Student: The target is a DUF6950 family protein from the Rhizobium/Agrobacterium group, possibly a single domain of it. Its site combines a helical face with nearby strands and loops, and the binder is a 119-residue nanobody, numbered sequentially rather than by an antibody scheme.

The target sequence is: MMCIEGALRAYVEAAEKQPVVWGESDCSAWAAKWVGAFHGRKLSVPHWRSQVEARQLIAEAGSLAALWTKVLSEYGLQQRYGAPEAGDVGIIETQVAGQVGVIFIHDALVVWRGEPAGARFLRPHPKAIVKVWALI

The starting binder is: QVQLQESGGGLVQAGGSLRLSCAASGIEVDIADAAWYRQTPGKQRERIAIITRSGITNYVDSVKGRFTISRDDAKNTMYLQMNSLIPEDTAVYYCNLDLRGRRLAFNFWGRGTQVTVSS

Modelled complex:
């Protein structure tokens, strides 16, 4: 059985070889799909093929955080109110892109997918963390 | 995608100076330990200088006092100032960012830049 850290490293490393594809590996989907990859069961996410379709679905839900809340609660994840743990997923607010989906690693760092390809790493301001779901 | 790009290498006479730059994208240089490595043909790549995310620096004895590592967080770039160069400094120089955690680490490397010191 692969531990959370080993599975997360593999998931992030796989992203370095892949372009960002809307609906599959974009900043709205990639981090959420990590949940399904870890647990071995697909999330029931709405499908989109473009930024325009993604914005429409997010607007219908009210926000990316609202969309993720519906998807992840139906999947069975619980919100985490304390400090994020490695492998947790969440939503952060950014000034340029608005809300984006991230995977937490260590030391309050996050990894996410942004154009054109690969994974990106940053330390979010604590006030930018909108919502966190426990991986397990 | 994390990318590291070295520049500033080249041919220099013994006793001369060079400054190497390493521009980073996809990661902020101040969240990682930043280091310079060098490799000569037939030898293993060796770390010659490091600046930790907290700002602590260390050097191997062969470059201590001659080389200085630094970073500019606003430009997301790290540097290696190399003074009093000798032919033994001839190598490919690589920049490295090490995003260490307790159980999870990510390492990123540049493609390298050649430094040749002629006598």
């Amino acid at each position: 059985m692969m531990c959370i850290e080993g599975a997360l490293r593999a998931y992030v490393e796989a992203a370095e070889k892949q372009p960002v594809v809307w609906g599959e590996s974009d900043c709205s989907a990639w981090a959420a799909k990590w949940v399904g990859a870890f647990h071995g069961r697909k999330l029931s996410v709405p499908h989109w093929r473009s930024q325009v379709e993604a914005r429409q679905l997010i607007a219908e839900a009210g926000s990316l955080a609202a969309l993720w809340t519906k998807v992840l609660s139906e999947y069975g994840l619980q919100q985490r109110y304390g400090a994020p743990e490695a492998g947790d997923v969440g939503i952060i607010e950014t000034q340029v892109a608005g809300q984006v989906g991230v995977i937490f690693i260590h030391d309050a760092l996050v990894v996410w997918r942004g154009e054109p390809a690969g994974a990106r790493f940053l330390r979010p301001h604590p006030k930018a963390i909108v919502k966190v779901w426990a991986l397990i | 995608q994390v990318q590291l790009q070295e520049s500033g290498g080249g041919l220099v006479q013994a006793g001369g100076s060079l400054r190497l730059s390493c521009a980073a994208s996809g990661i902020e240089v101040d969240i990682a330990d930043a280091a310079w490595y060098r490799q000569t043909p037939g030898k293993q790549r060796e770390r010659i200088a490091i600046i930790t995310r907290s700002g602590i620096t260390n050097y191997v004895d062969s470059v201590k006092g001659r080389f200085t590592i630094s970073r500019d967080d606003a430009k997301n770039t790290m540097y290696l100032q190399m003074n009093s160069l000798i032919p033994e400094d001839t190598a490919v120089y690589y920049c490295n960012l090490d995003l260490r955690g307790r159980r999870l680490a990510f390492n990123f490397w540049g493609r390298g830049t050649q430094v040749t010191v002629s006598s």

Tutor: Every structure here is computed, and every effect on binding is a prediction from the modelled interface, not a measurement. Each candidate is made from the best design so far, the parent, and compared with it.

Student: Would G26D and E28Q, both in CDR1, make the binder better?

Tutor: Probably, yes, and this candidate becomes the parent. Binder D26 keeps glycine's backbone hydrogen bond to target F121 and adds a salt bridge with target R120, a natural partner for an acid. Where binder E28 only grazes F121, Q28 rests against target L122 and hydrogen-bonds to the backbone of target R123. Binder Q1 loses its backbone bond to target A119. Either mutation could supply the gain.

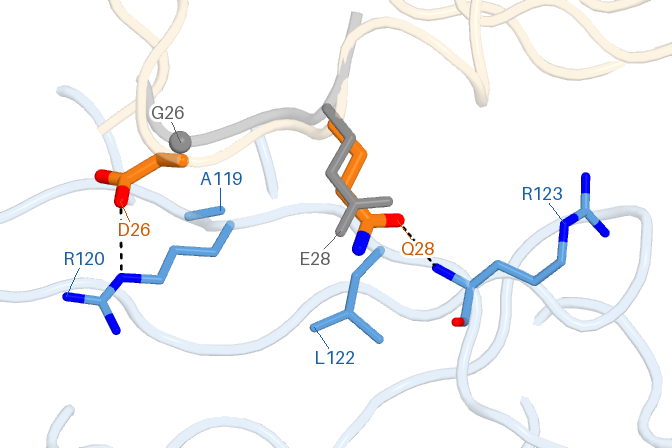
G26D and E28Q are shown near target R120, L122 and R123, with old side chains gray, new ones orange and target residues blue. These views use one predicted model apiece and draw its polar contacts as dashes; the text follows the consensus of the predictions, so the two can differ.

Student: Are R100L and F106L, in CDR3, likely to harm binding?

Tutor: Yes, likely very harmful, so the parent stays. Binder R100 hardly meets target H106, whereas binder F106 lies against target R9, V12 and F121. Leucine may fill that space less well than a ring, but the candidate cannot be placed reliably on the target, and neither mutation can be blamed alone.

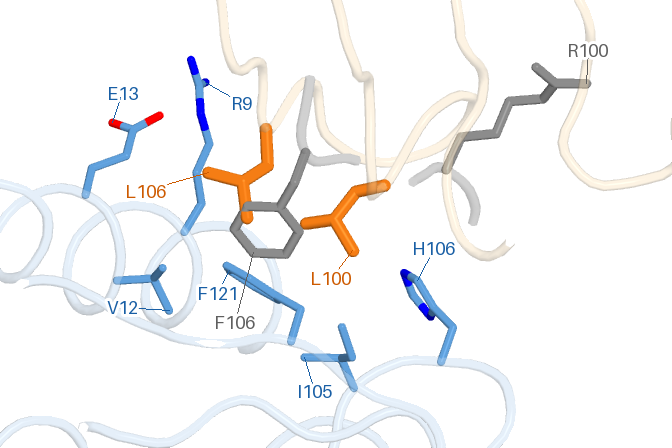
F106L and R100L are shown with target R9, V12, H106 and F121.

Student: How do R103Y and F108V, also in CDR3, alter the interaction?

Tutor: It is predicted to be greatly diminished, and both are dropped. In the parent, binder R103 forms a salt bridge with target E5, and binder F108 touches target F121. Tyrosine removes the charge and valine the ring. Either loss could matter, though there is no trustworthy model of the new complex.

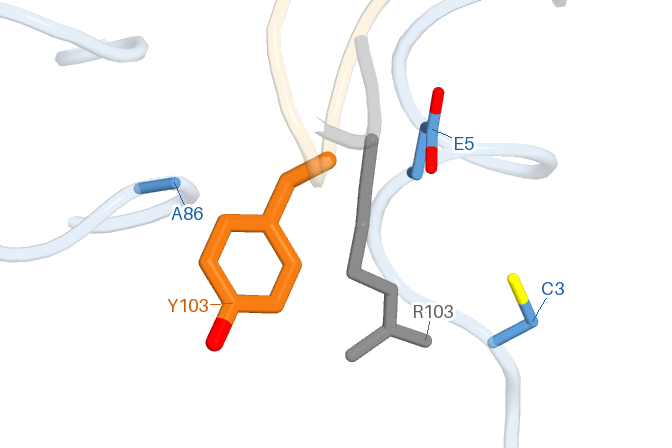
R103Y is shown with target C3, E5 and A86.

Student: Would G101N in CDR3 make the binder better?

Tutor: Probably not; it looks about unchanged. Binder G101 hydrogen-bonds through its backbone to target H106, while asparagine leans against that histidine instead. This may be an even trade, and the parent keeps its glycine.

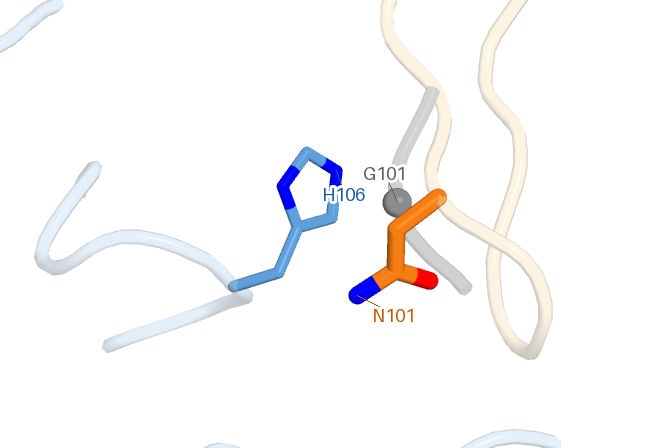
G101N is shown beside target H106.

Student: Is Q28E in CDR1, with L99I in CDR3, likely to be harmful?

Tutor: No, likely neutral, and neither is carried forward. Binder E28 still touches target L122 but lacks the hydrogen bond to target R123. Binder L99 reaches target H106, L109 and F121, while I99 reaches only F121, and binder I27 loses its own F121 contact. These losses seem to cost little, for reasons the contacts leave unclear.

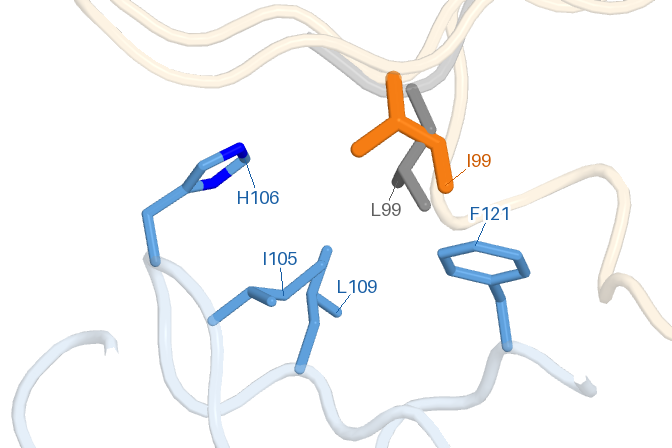
L99I is shown with target I105, H106, L109 and F121.

Student: What do D26T in CDR1 and R100H in CDR3 do to the interaction?

Tutor: They are predicted to weaken it sharply, so the parent stands. Threonine lacks the charge behind binder D26's salt bridge to target R120, a plausible cause. Yet binder R100 could matter beyond its faint contact with target H106, perhaps by shaping the loop. No dependable bound structure emerges to settle this.

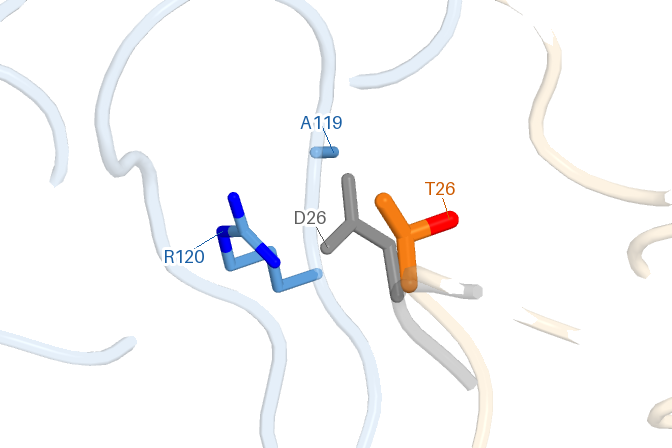
D26T is shown with target A119 and R120.

Student: Would A105R in CDR3 improve the binder?

Tutor: Probably, yes, and it joins the parent. The contacts do not explain why. Binder A105 makes a backbone hydrogen bond to target R9, whereas R105 only brushes that residue, and binder L99 loses touch with target L109. Still, this mutation comes alone, so the predicted gain belongs to it.

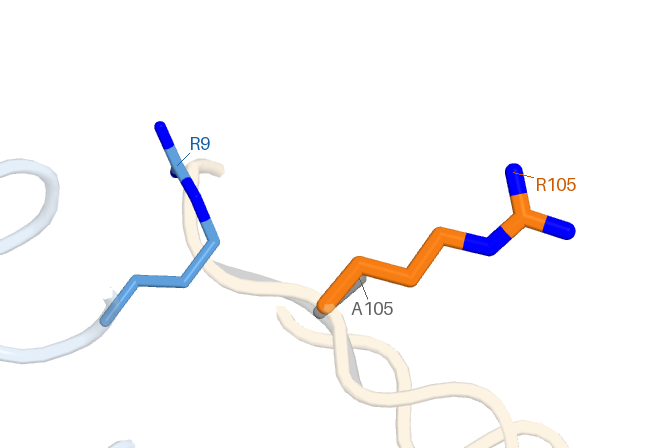
A105R is shown beside target R9.

Student: Are D26E and I31V, both in CDR1, likely to hurt binding?

Tutor: Yes, likely by a lot, and both are discarded. Binder E26 keeps the salt bridge to target R120 and the backbone bond to target F121. Binder I31 spans target L109, F121, L122 and R123, but the shorter valine reaches only L109. Binder Q28 also loses a backbone bond to F121, although binder L99 regains L109. Thinner packing at position 31 seems the likelier cause, but glutamate's extra length may contribute.

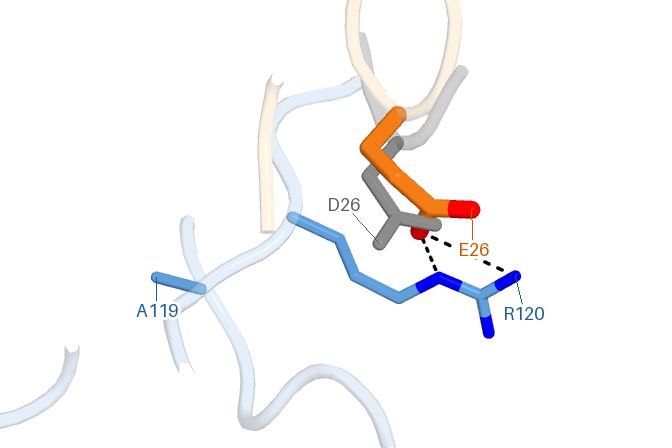
D26E is shown with target A119 and R120.

Student: How do L99R and G101N in CDR3 change the interaction?

Tutor: It is expected to be far weaker, leaving the parent in place. Binder L99 sits against target H106 and F121, while binder G101 only skims H106. The new contacts cannot be modelled with confidence. Since G101N alone looks neutral in an earlier parent, suspicion falls on putting a long, charged arginine into a largely nonpolar spot.

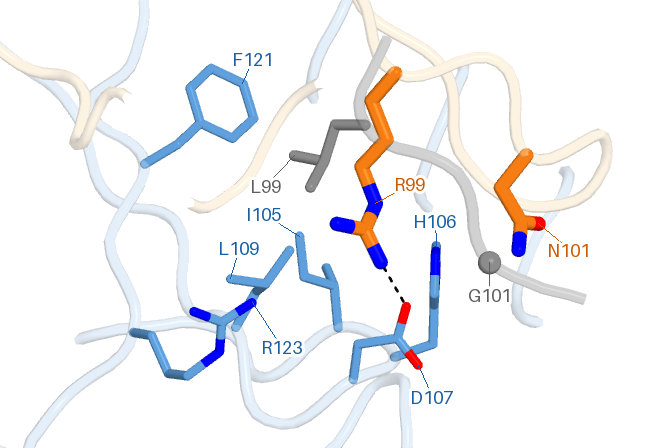
L99R and G101N are shown with target H106, D107, L109 and F121.

Student: Would I31W in CDR1 make a better binder?

Tutor: Probably not; it looks far worse, so isoleucine stays. Tryptophan touches the same target residues, L109, F121, L122 and R123, and binder L99 regains L109. However, binder I27 loses F121, and binder Q28 loses both its backbone bond to F121 and its contact with L122. The bulky ring may push the neighboring stretch of CDR1 out of place.

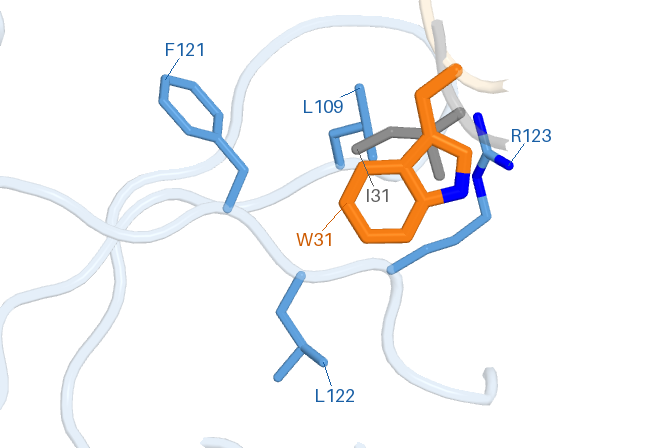
I31W is shown with target L109, F121, L122 and R123.

Student: Is I31L in CDR1, with F106I in CDR3, likely to damage binding?

Tutor: Yes, likely severely, and neither is kept. Binder I31 and F106 both meet target F121, with I31 also reaching target L109, L122 and R123, and F106 reaching target R9 and V12. Both replacements remain hydrophobic, which suggests that shape matters at one or both positions. The candidate's placement is too uncertain to say more.

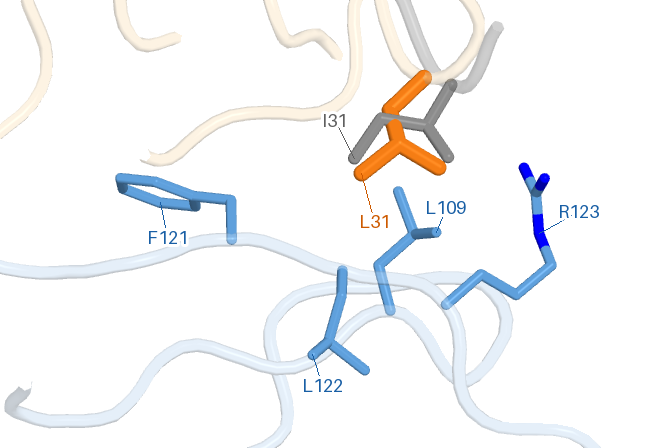
I31L is shown with target L109, F121, L122 and R123.

Student: How does restoring the starting residues with D26G and R105A affect the interaction?

Tutor: It is predicted to be much diminished, so the parent keeps D26 and R105. Glycine retains the backbone bond to target F121 but gives up the salt bridge to target R120, and binder Q28 loses its backbone bond to F121. Hydrogen bonds return from binder A105 to target R9 and from binder Q1 to target A119, as does binder L99's contact with target L109, apparently without compensating. The result fits the earlier gains, though it cannot divide the loss between the mutations.

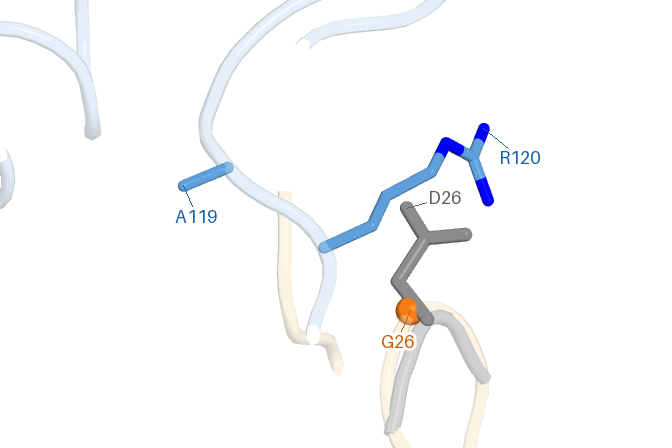
D26G is shown with target A119 and R120.

Student: Would I31V in CDR1, with G101S in CDR3, make the binder better?

Tutor: Probably not; it looks worse, and the parent remains. Binder V31 keeps target L109 and R123 but loses F121 and L122. Serine, replacing a glycine that scarcely touches the target, hydrogen-bonds to target D107 and the backbone of target H106. Binder R102 gains contact with H106, while binder L99 trades H106 for L109 and binder R100 loses its backbone bond to H106. As in the other valine candidate, lost packing at position 31 is a plausible cost.

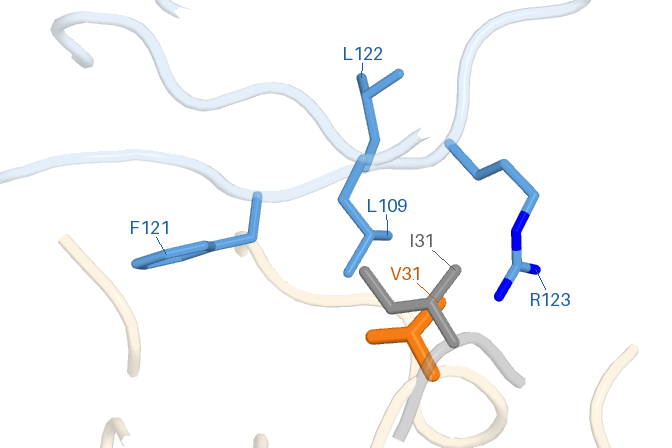
I31V is shown with target L109, F121, L122 and R123.

Student: Are G101R and F106W, both in CDR3, likely to be harmful?

Tutor: No, likely beneficial, and this candidate becomes the parent. Unlike glycine, binder R101 stretches along target H106, D107 and L109 and forms a salt bridge with D107, though it nears the like charge of target R123. Binder W106 keeps phenylalanine's contacts with target R9, V12 and F121, and its larger ring adds target I105. Binder R102 now meets H106 as binder L99 and R100 lose their contacts there, and binder R103 gains a backbone bond to target E5. Charge pairing and fuller packing may both help, but neither mutation is isolated.

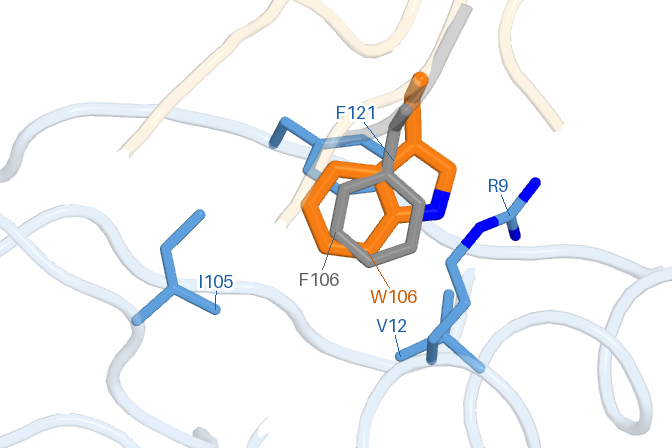
F106W is shown with target R9, V12, I105 and F121.

Student: How do L99S and R102Y in CDR3 alter the interaction?

Tutor: It is predicted to be greatly weakened, so both are rejected. Binder L99 lies against target F121, and binder R102 against target H106. Small, polar serine may leave F121 poorly covered, consistent with position 99 tolerating isoleucine but apparently not arginine. No reliable bound arrangement emerges, however, and R102Y could also be responsible.

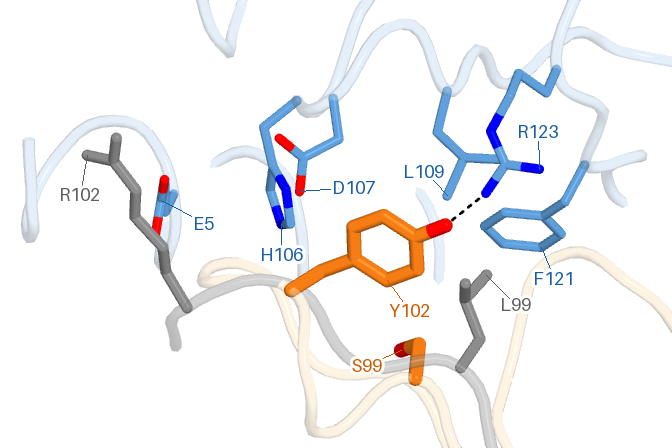
R102Y and L99S are shown with target E5, H106, D107 and F121.

Student: Which design comes out best overall?

Tutor: The one carrying G26D, E28Q, G101R, A105R and F106W. It is predicted to be far better than the start, with moderate confidence in its modelled interface.

Its sequence is: QVQLQESGGGLVQAGGSLRLSCAASDIQVDIADAAWYRQTPGKQRERIAIITRSGITNYVDSVKGRFTISRDDAKNTMYLQMNSLIPEDTAVYYCNLDLRRRRLRWNFWGRGTQVTVSS

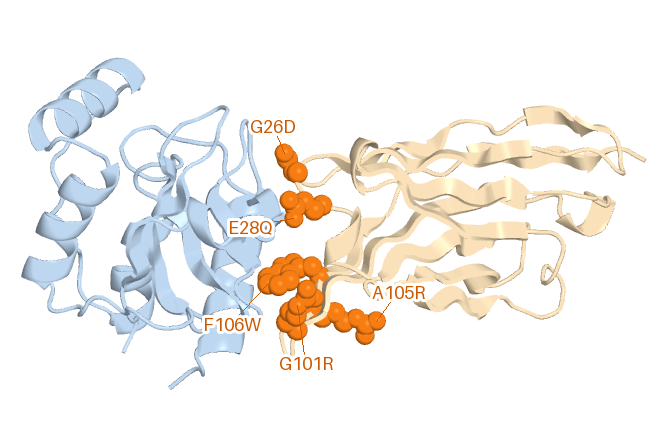
The whole final complex is shown with the target pale blue, the binder pale orange and the side chains that differ from the start as orange spheres.

Student: What does this target want from a binder?

Tutor: The predictions favor a close hydrophobic fit around target F121, supplied by binder V2, I27, I31, L99, W106 and F108. They favor isoleucine at binder position 31, leucine or isoleucine at 99, and an aromatic ring at 106 and perhaps 108. Around that core, they favor binder D26 facing target R120, binder R101 facing target D107, and keeping binder R103 near target E5, although these preferences come from paired mutations. Binder R105 is favored on its own, without a clear structural reason.

The predictions argue against tryptophan at 31 and, less directly, against valine there, polar or charged residues at 99, smaller aliphatic residues at 106, and losing the acid at 26. Replacing binder R100 also deserves caution, since both candidates that do so fare far worse.